# Minibinder substitutions at the interface with a DUF2190 family protein

The target was a DUF2190 family protein from Pseudomonadota.

Target sequence: MQNFVQNGAVVEVPAPYAVSSGGGALVGSIFGIAQADAESGATVALVRSGVFTHAKTSAQAWTVGAKLYWDDTNKVFTTAASGNTLVGVAMAVAANPSATGTVLLDGAAR

Starting binder sequence: SNYLSRRDARGYAPQFRAAVRREGLKPNISFREALALVRRNAARFVEYERAKGSEADLKRLMREIARENQ

Predicted complex (target, then binder):
Amino acid sequence: MQNFVQNGAVVEVPAPYAVSSGGGALVGSIFGIAQADAESGATVALVRSGVFTHAKTSAQAWTVGAKLYWDDTNKVFTTAASGNTLVGVAMAVAANPSATGTVLLDGAAR
Amino acid sequence: SNYLSRRDARGYAPQFRAAVRREGLKPNISFREALALVRRNAARFVEYERAKGSEADLKRLMREIARENQ
Repeated sequence: MQNFVQNGAVVEVPAPYAVSSGGGALVGSIFGIAQADAESGATVALVRSGVFTHAKTSAQAWTVGAKLYWDDTNKVFTTAASGNTLVGVAMAVAANPSATGTVLLDGAAR
Repeated sequence: SNYLSRRDARGYAPQFRAAVRREGLKPNISFREALALVRRNAARFVEYERAKGSEADLKRLMREIARENQ
């Protein structure tokens, strides 16, 4: 098919800042997990859906199914909606405080 | 026990990088360098967790570590 470009579950985009493999990246309304390290402006593959462990707002408990938002200032997932982008839900309980949590990304653009 | 797992240390590193930049420290600190500082100070993060610290407590801790490593 001449107009096929790539599988949309993983998309190649310019990195919005220097990212590390396994780190979240938000490019406009596209959110995903970087598959490799990339410098700002370099092409990086983002995995838009799946279940990942990642840094979270530390002093915040998670329950299974809680809505999770990307905090693009602190580069973590949070349950706080204001000023953040909805990206998925918690797949596991996380303590308050705790460094990481388990996120299910829904692959939606918002 | 005063162990900070590799996963938990990697969880604190992004916020550490942000705290270092916010304090006017070297803005080029890499993720690996931030991770090393978190791991070097693991006992302090374990205590933060044991004490049920707030986000403000965490930011204060990270700023202290950053200043000590100028």

All structures and binding outcomes described here were predicted by computation, and none was measured.

## Around the target's Ser58 and Pro97 loops

In trial 1, R10F/R22Y/E49D was predicted to bind far worse than the starting design, which served as the reference (the best design so far). Binder Glu49, in helix 2, had rested against target Pro97, while helix 1 residues Arg10 and Arg22 had grazed target Ser21 and Thr73/Asn74, respectively. A shorter aspartate may not have reached the proline, but the variant could not be placed reliably.

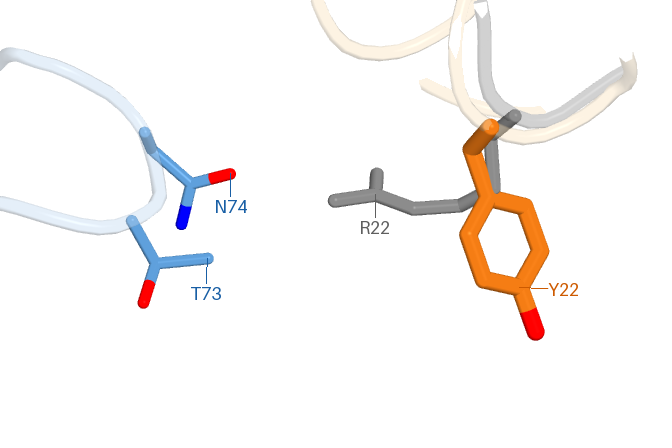
R22Y is overlaid on the reference pose near target Thr73 and Asn74, with the old side chain gray, the new one orange and target residues blue. Each close-up shows one of several predicted models, with close polar atoms joined by dashes; the text goes by what most predictions agree on, which may be fewer bonds.

R7S/F31H/E55S greatly reduced predicted binding in trial 2. Binder Glu55, in helix 3, had lain along target Thr57–Ala59 and hydrogen-bonded to the backbone of Ser58 and Ala59. Serine was possibly too short to replace it, or to replace binder Arg7 against target Thr53 and Thr100. Binder Phe31 had only brushed target Ser20. No dependable complex emerged.

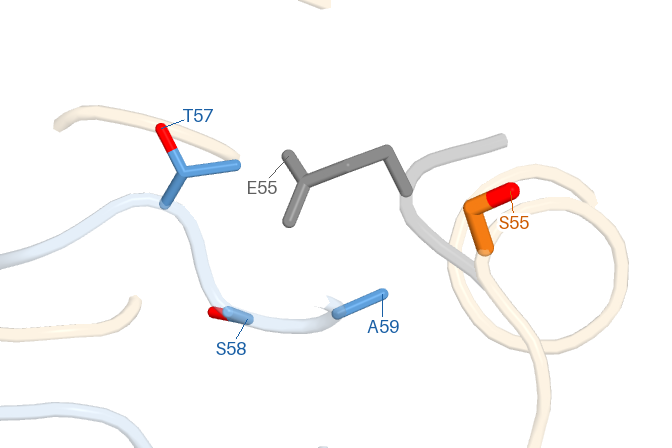
E55S is shown with target Thr57, Ser58 and Ala59.

Trial 3, R7L/R22N/E49D, gave much lower predicted affinity. It shortened and neutralized the binder side chains facing target Thr53/Thr100 and Thr73/Asn74, and repeated the aspartate near target Pro97. The binder's position became uncertain, and the substitutions' effects could not be separated.

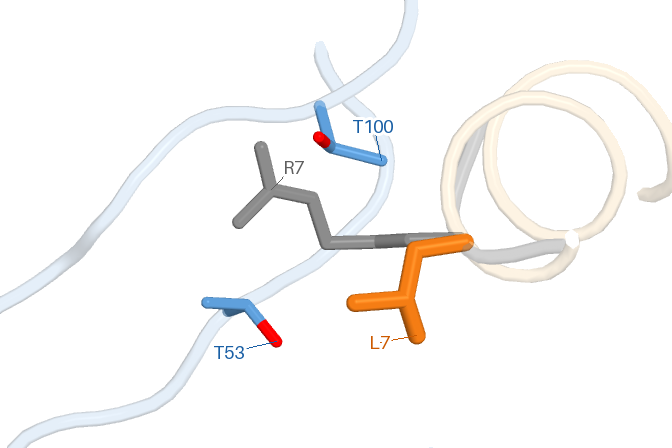
R7L is overlaid on the reference pose beside target Thr53 and Thr100.

The predicted effect of G11Y/E55I in trial 4 was strongly negative. Binder Gly11, in helix 1, had sat near target Ala55, Ala99 and Thr100, where a ring may not fit. Isoleucine also lacked the carboxylate with which binder Glu55 could accept backbone hydrogen bonds. The modelled complex was too uncertain to confirm either explanation.

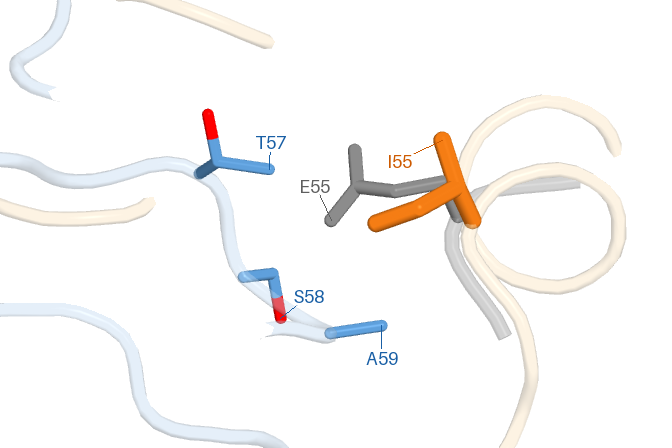
E55I is overlaid on the reference pose beside target Thr57, Ser58 and Ala59.

In trial 5, F31H/K52E/L58R was predicted to bind much worse. The replaced binder residues had made only marginal contacts: Phe31 with target Ser20, Lys52 with target Asn96 and Pro97, and Leu58 with target Ser58. These did not explain why the variant lacked a reliable placement.

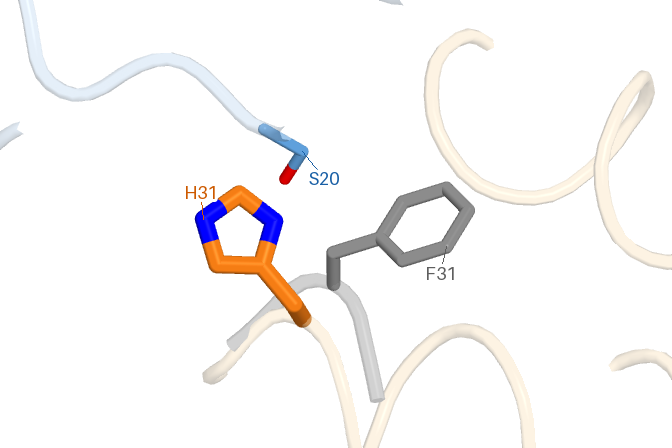
F31H is overlaid on the reference pose beside target Ser20.

## Binder helix 1 and its surroundings

Predicted binding was sharply reduced by R7T/G11W/Q15S in trial 6. Binder Gln15 had hydrogen-bonded to the backbone of target Lys56 and leaned on target Val76. Shortening it and binder Arg7 may have removed contacts, while tryptophan may have crowded position 11. The new contacts could not be established.

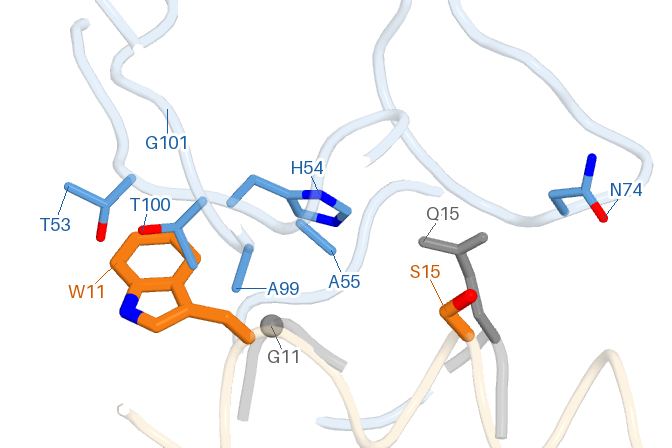
G11W/Q15S is overlaid on the reference pose near target Thr53–Ala55, Asn74 and Ala99–Gly101.

D8S/G53S, in trial 7, had far lower predicted affinity. Binder Asp8 had rested on target Ala99, and binder Gly53 had skimmed target Ala59, Asn96 and Pro97. The binder loop holding Gly53 may have needed glycine's backbone freedom, although no trustworthy complex was available to check this.

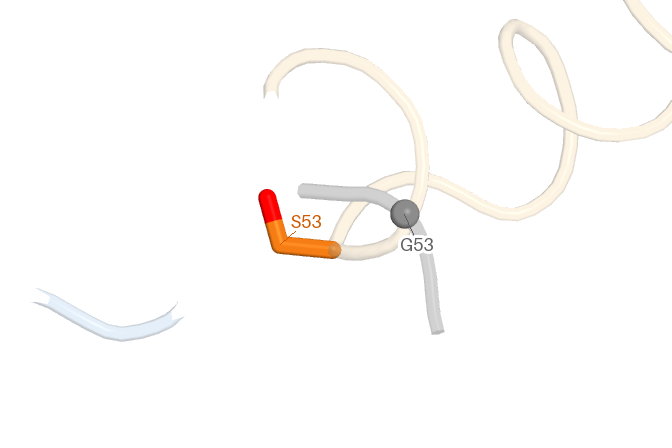
G53S is overlaid on the reference pose, with no target residue close enough to be drawn.

In trial 8, R7E/P14Y was predicted to bind better and became the reference. Binder Pro14 had contacted only target Ala55, whereas Tyr14 lay against target Gly23, His54, Ala55 and Lys75 and hydrogen-bonded to the Gly24 backbone. This site appeared to suit a broad ring with a polar tip, and removing proline may also have steadied the helix. Further along, binder Arg17 gained a hydrogen bond to target Ser20, and binder Ala18 and Arg22 met target Lys75 and Thr73, respectively. Binder Glu7 only grazed target Thr100, so the contacts pointed to Tyr14, though neither substitution was tested alone.

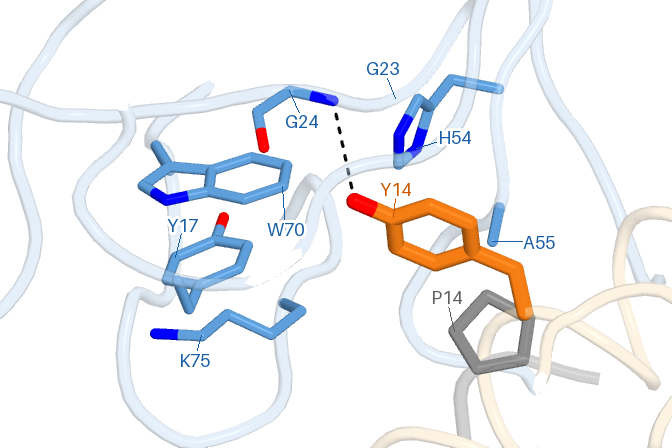
P14Y is shown with target Tyr17, Gly23, Gly24, His54, Ala55, Trp70 and Lys75.

Trial 9, D8F/S54V/K59S, had a large negative predicted effect. Binder Phe8 covered target Pro97 and Ser98 as well as Ala99, and binder Ser59 hydrogen-bonded to target Asn74, which lysine had only brushed. However, binder Val54 lost serine's faint contact with target Ala59, and binder Glu55 no longer packed against that alanine. Loosening there may have outweighed the gains.

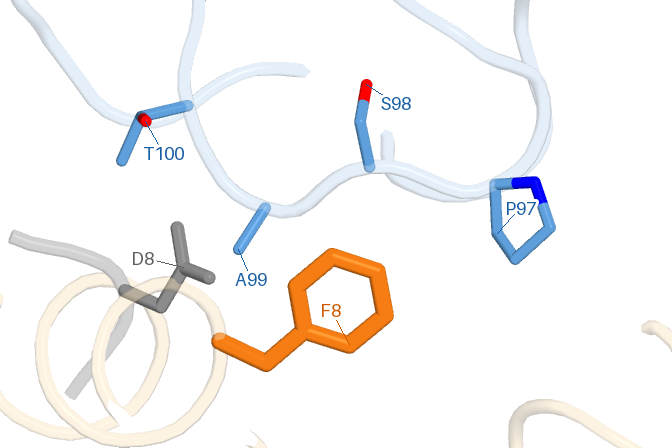
D8F is shown with target Pro97, Ser98, Ala99 and Thr100.

With D8M/R21P/Y48M in trial 10, predicted affinity was much lower. Binder Tyr48, in helix 2, had spanned target Ser58 and Pro97 and hydrogen-bonded to the serine, a role poorly suited to methionine. Proline at binder position 21, near target Ala18, may have distorted helix 1, and the aspartate facing target Ala99 was also replaced. The binding orientation was unresolved.

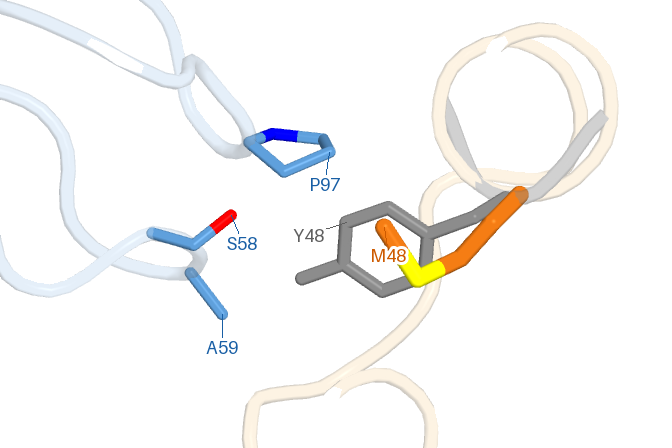
Y48M is overlaid on the reference pose beside target Ser58, Ala59 and Pro97.

Q15W/L58Q was predicted to bind far worse in trial 11. Tryptophan may have been too bulky for the space binder Gln15 had occupied by target Lys56 and Val76. Binder Leu58 had scarcely met target Ser58 but might have supported the binder's fold. No convincing placement was found.

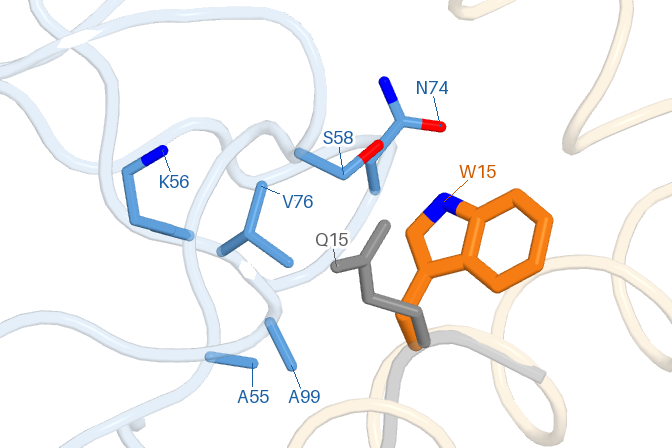
Q15W is shown with target Ala55, Lys56, Ser58, Asn74, Val76 and Ala99.

Q15Y/A19V/E49Q greatly improved predicted binding in trial 12, and all three substitutions entered the reference. Binder Tyr15 gave up the backbone hydrogen bond to target Lys56 but lay against target Asn74 as well as Val76, suggesting that a single ring suited this surface. Binder position 19 still made no consistent target contact. Binder Gln49 only skimmed target Pro97 and Ala99, while binder Lys52 settled against that proline. Binder Glu55 lost its packing with target Ala59, so that loss alone probably did not explain trial 9. No single substitution could be credited.

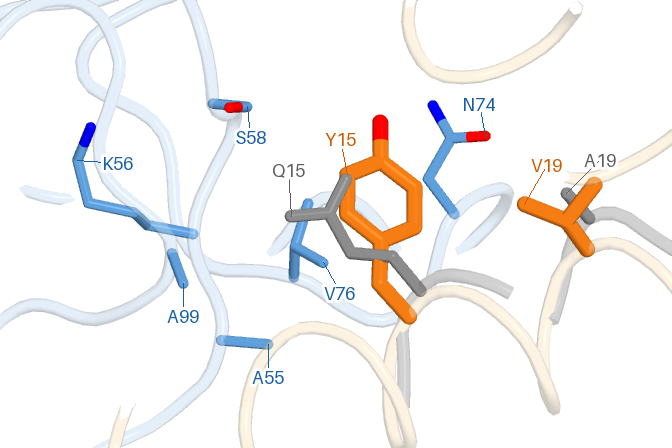
Q15Y/A19V is shown with target Ala55, Lys56, Ser58, Asn74, Val76 and Ala99.

## The target's Thr73–Lys75 segment and Ser58 loop

In trial 13, A18Y/Y48D/L58Q gave far lower predicted affinity. Binder Ala18 had fitted against target Lys75, perhaps leaving little room for tyrosine. Aspartate removed the binder's ring from target Ser58 and Pro97, and L58Q again altered a marginal contact with that serine. The variant could not be positioned with confidence.

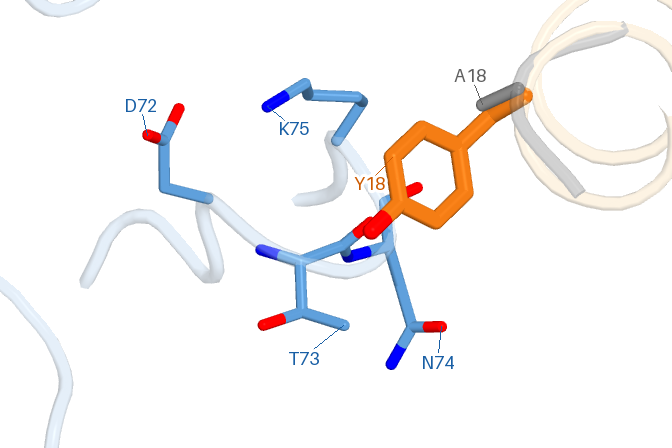
A18Y is overlaid on the reference pose beside target Asp72–Lys75.

The predicted effect of G11Y/R22Q/E55Q in trial 14 was strongly negative. In the reference, binder Arg22 hydrogen-bonded to target Asn74 and the Thr73 backbone, and binder Glu55 to the backbone of target Ser58 and Ala59. Glutamine may have lacked the reach of the former and the charge of the latter. As in trials 4 and 6, a ring at binder position 11 accompanied an uncertain complex.

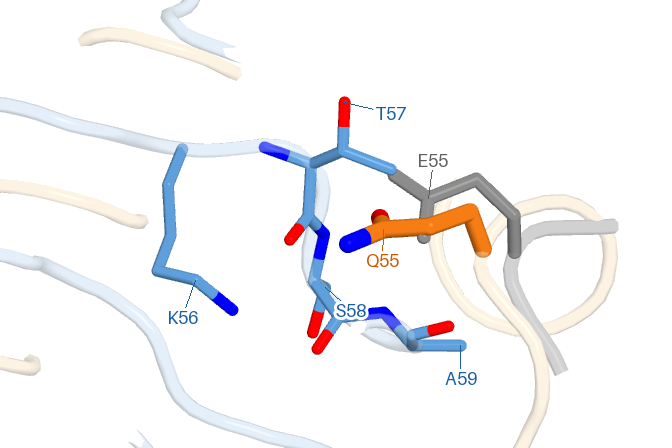
E55Q is overlaid on the reference pose beside target Lys56–Ala59.

K52R/K59Q left predicted binding essentially unchanged in trial 15 and was not carried forward. Binder Arg52 kept the contact with target Pro97 and added a hydrogen bond to the Asn96 backbone, without evident benefit. Binder Gln59 hydrogen-bonded to target Asn74, as lysine did in the reference.

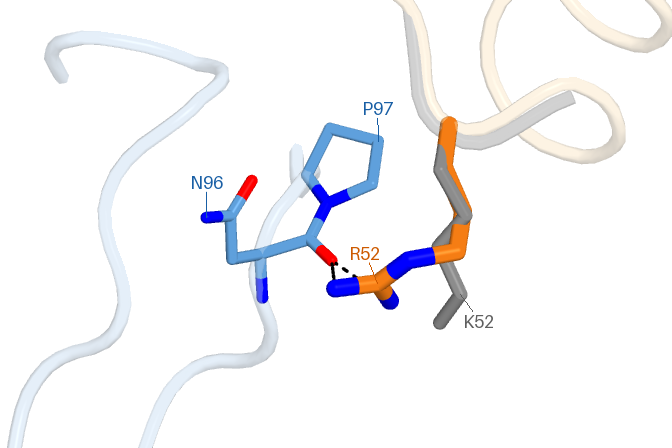
K52R is shown with target Asn96 and Pro97.

In trial 16, R40K/K59Q gave about the same predicted affinity, and the reference was retained. Neither residue at binder position 40 engaged the target consistently, and binder Gln59 again preserved the bond to target Asn74. A new hydrogen bond from binder Tyr12 to target Ser58, and packing of binder Gln49 against target Pro97, brought no net gain.

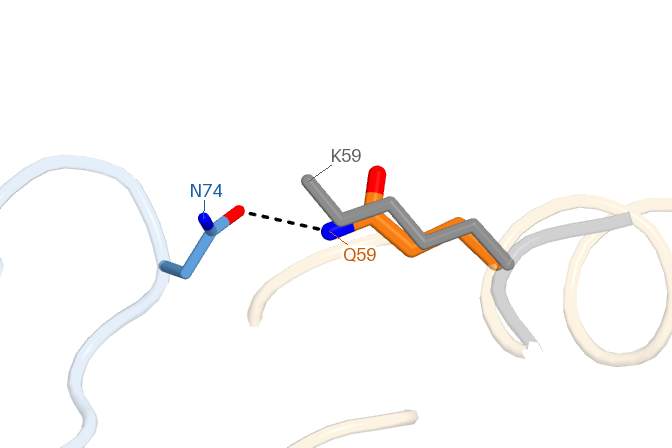
K59Q is shown with target Asn74.

A18G/Y48R was predicted to bind much worse in trial 17. Binder Arg48 made no lasting target contact, and binder Gly18 left target Lys75 and merely brushed Ser20. The binder shifted, separating its Glu7 from target Thr100 and its Tyr14 from target Gly23. New contacts, including a salt bridge from binder Arg17 to target Asp37, apparently did not compensate.

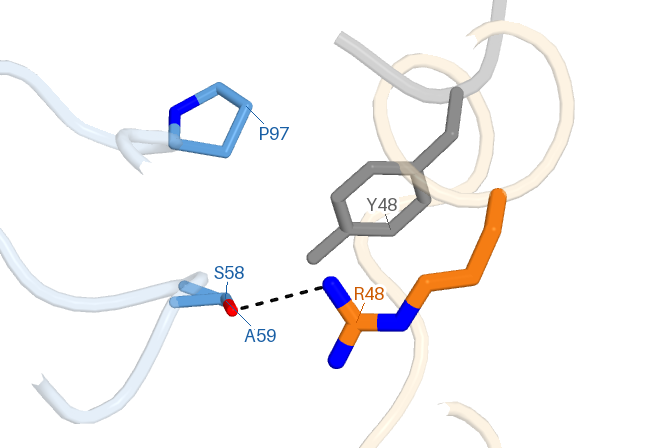
Y48R is shown with target Ser58, Ala59 and Pro97.

Trial 18, A18S/Y48D, greatly reduced predicted binding. The binder again shifted, with the same losses and the same salt bridge, and its Asp48 no longer held target Ser58 or Pro97. Similar results with opposite charges suggested that losing tyrosine mattered more than what replaced it, although binder Ala18 changed in both trials.

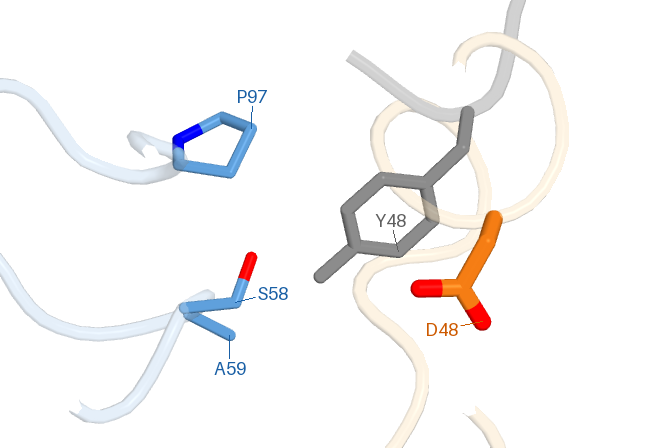
Y48D is shown with target Ser58, Ala59 and Pro97.

With R17G/A18D in trial 19, predicted affinity was far lower. Binder Asp18 still met target Lys75, but binder Gly17 lost arginine's light contact with target Ala18–Ser20. Target Asn74 lost both its packing with binder Tyr15 and its hydrogen bond with binder Arg22. Glycine and aspartate are poor helix formers and may have loosened helix 1.

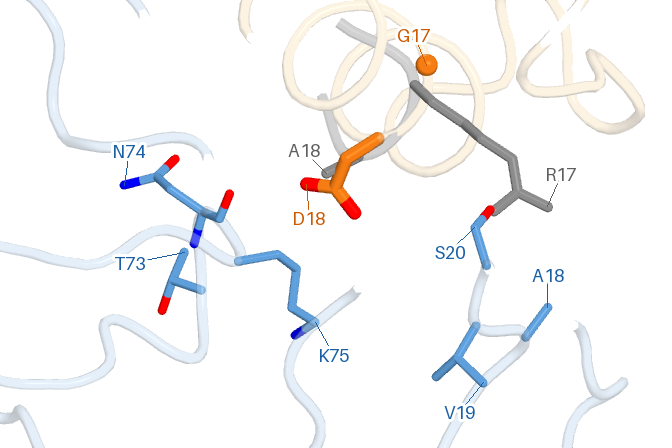
R17G/A18D is shown with target Ala18–Ser20 and Thr73–Lys75.

## The interface as a whole

The best design came from trial 12 and carried R7E/P14Y/Q15Y/A19V/E49Q. It was predicted to bind far better than the starting design, with a confidently modelled interface.

Final binder sequence: SNYLSREDARGYAYYFRAVVRREGLKPNISFREALALVRRNAARFVEYQRAKGSEADLKRLMREIARENQ

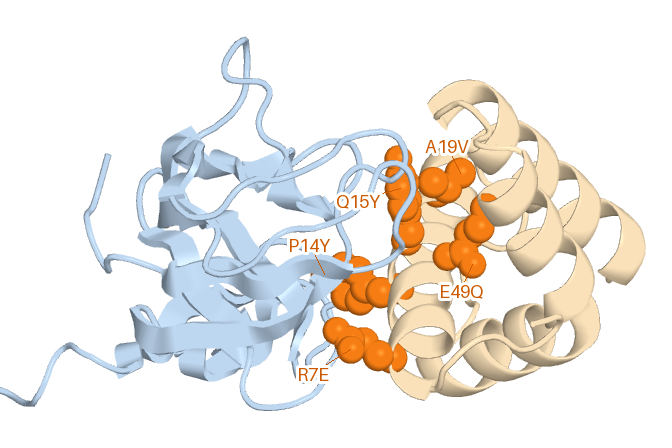
The final complex is shown with the target pale blue, the binder pale orange and side chains that differ from the start as orange spheres.

On binder helix 1, the predictions favored designs with tyrosines at positions 14 and 15, the first against target Gly23, Gly24, His54, Ala55 and Lys75, and the second against target Asn74 and Val76. These were accompanied by a small binder Ala18 at target Lys75, a long hydrogen-bonding Arg22 at target Thr73 and Asn74, and binder Glu7, Asp8 and Tyr12 around target Ala99 and Thr100.

Elsewhere, they favored keeping binder Tyr48 across target Ser58 and Pro97, and binder Glu55 as an acceptor for the target's Ser58–Ala59 backbone. Binder Phe31 lay against target Ser20. Binder position 52 tolerated lysine or arginine, and position 59 lysine or glutamine.

The predictions disfavored binders with rings at position 11, tryptophan or serine at 15, replacements of Ala18, Tyr48 or Glu55, or new glycine or proline within helix 1. Because every trial combined substitutions, these preferences for individual positions remained inferences.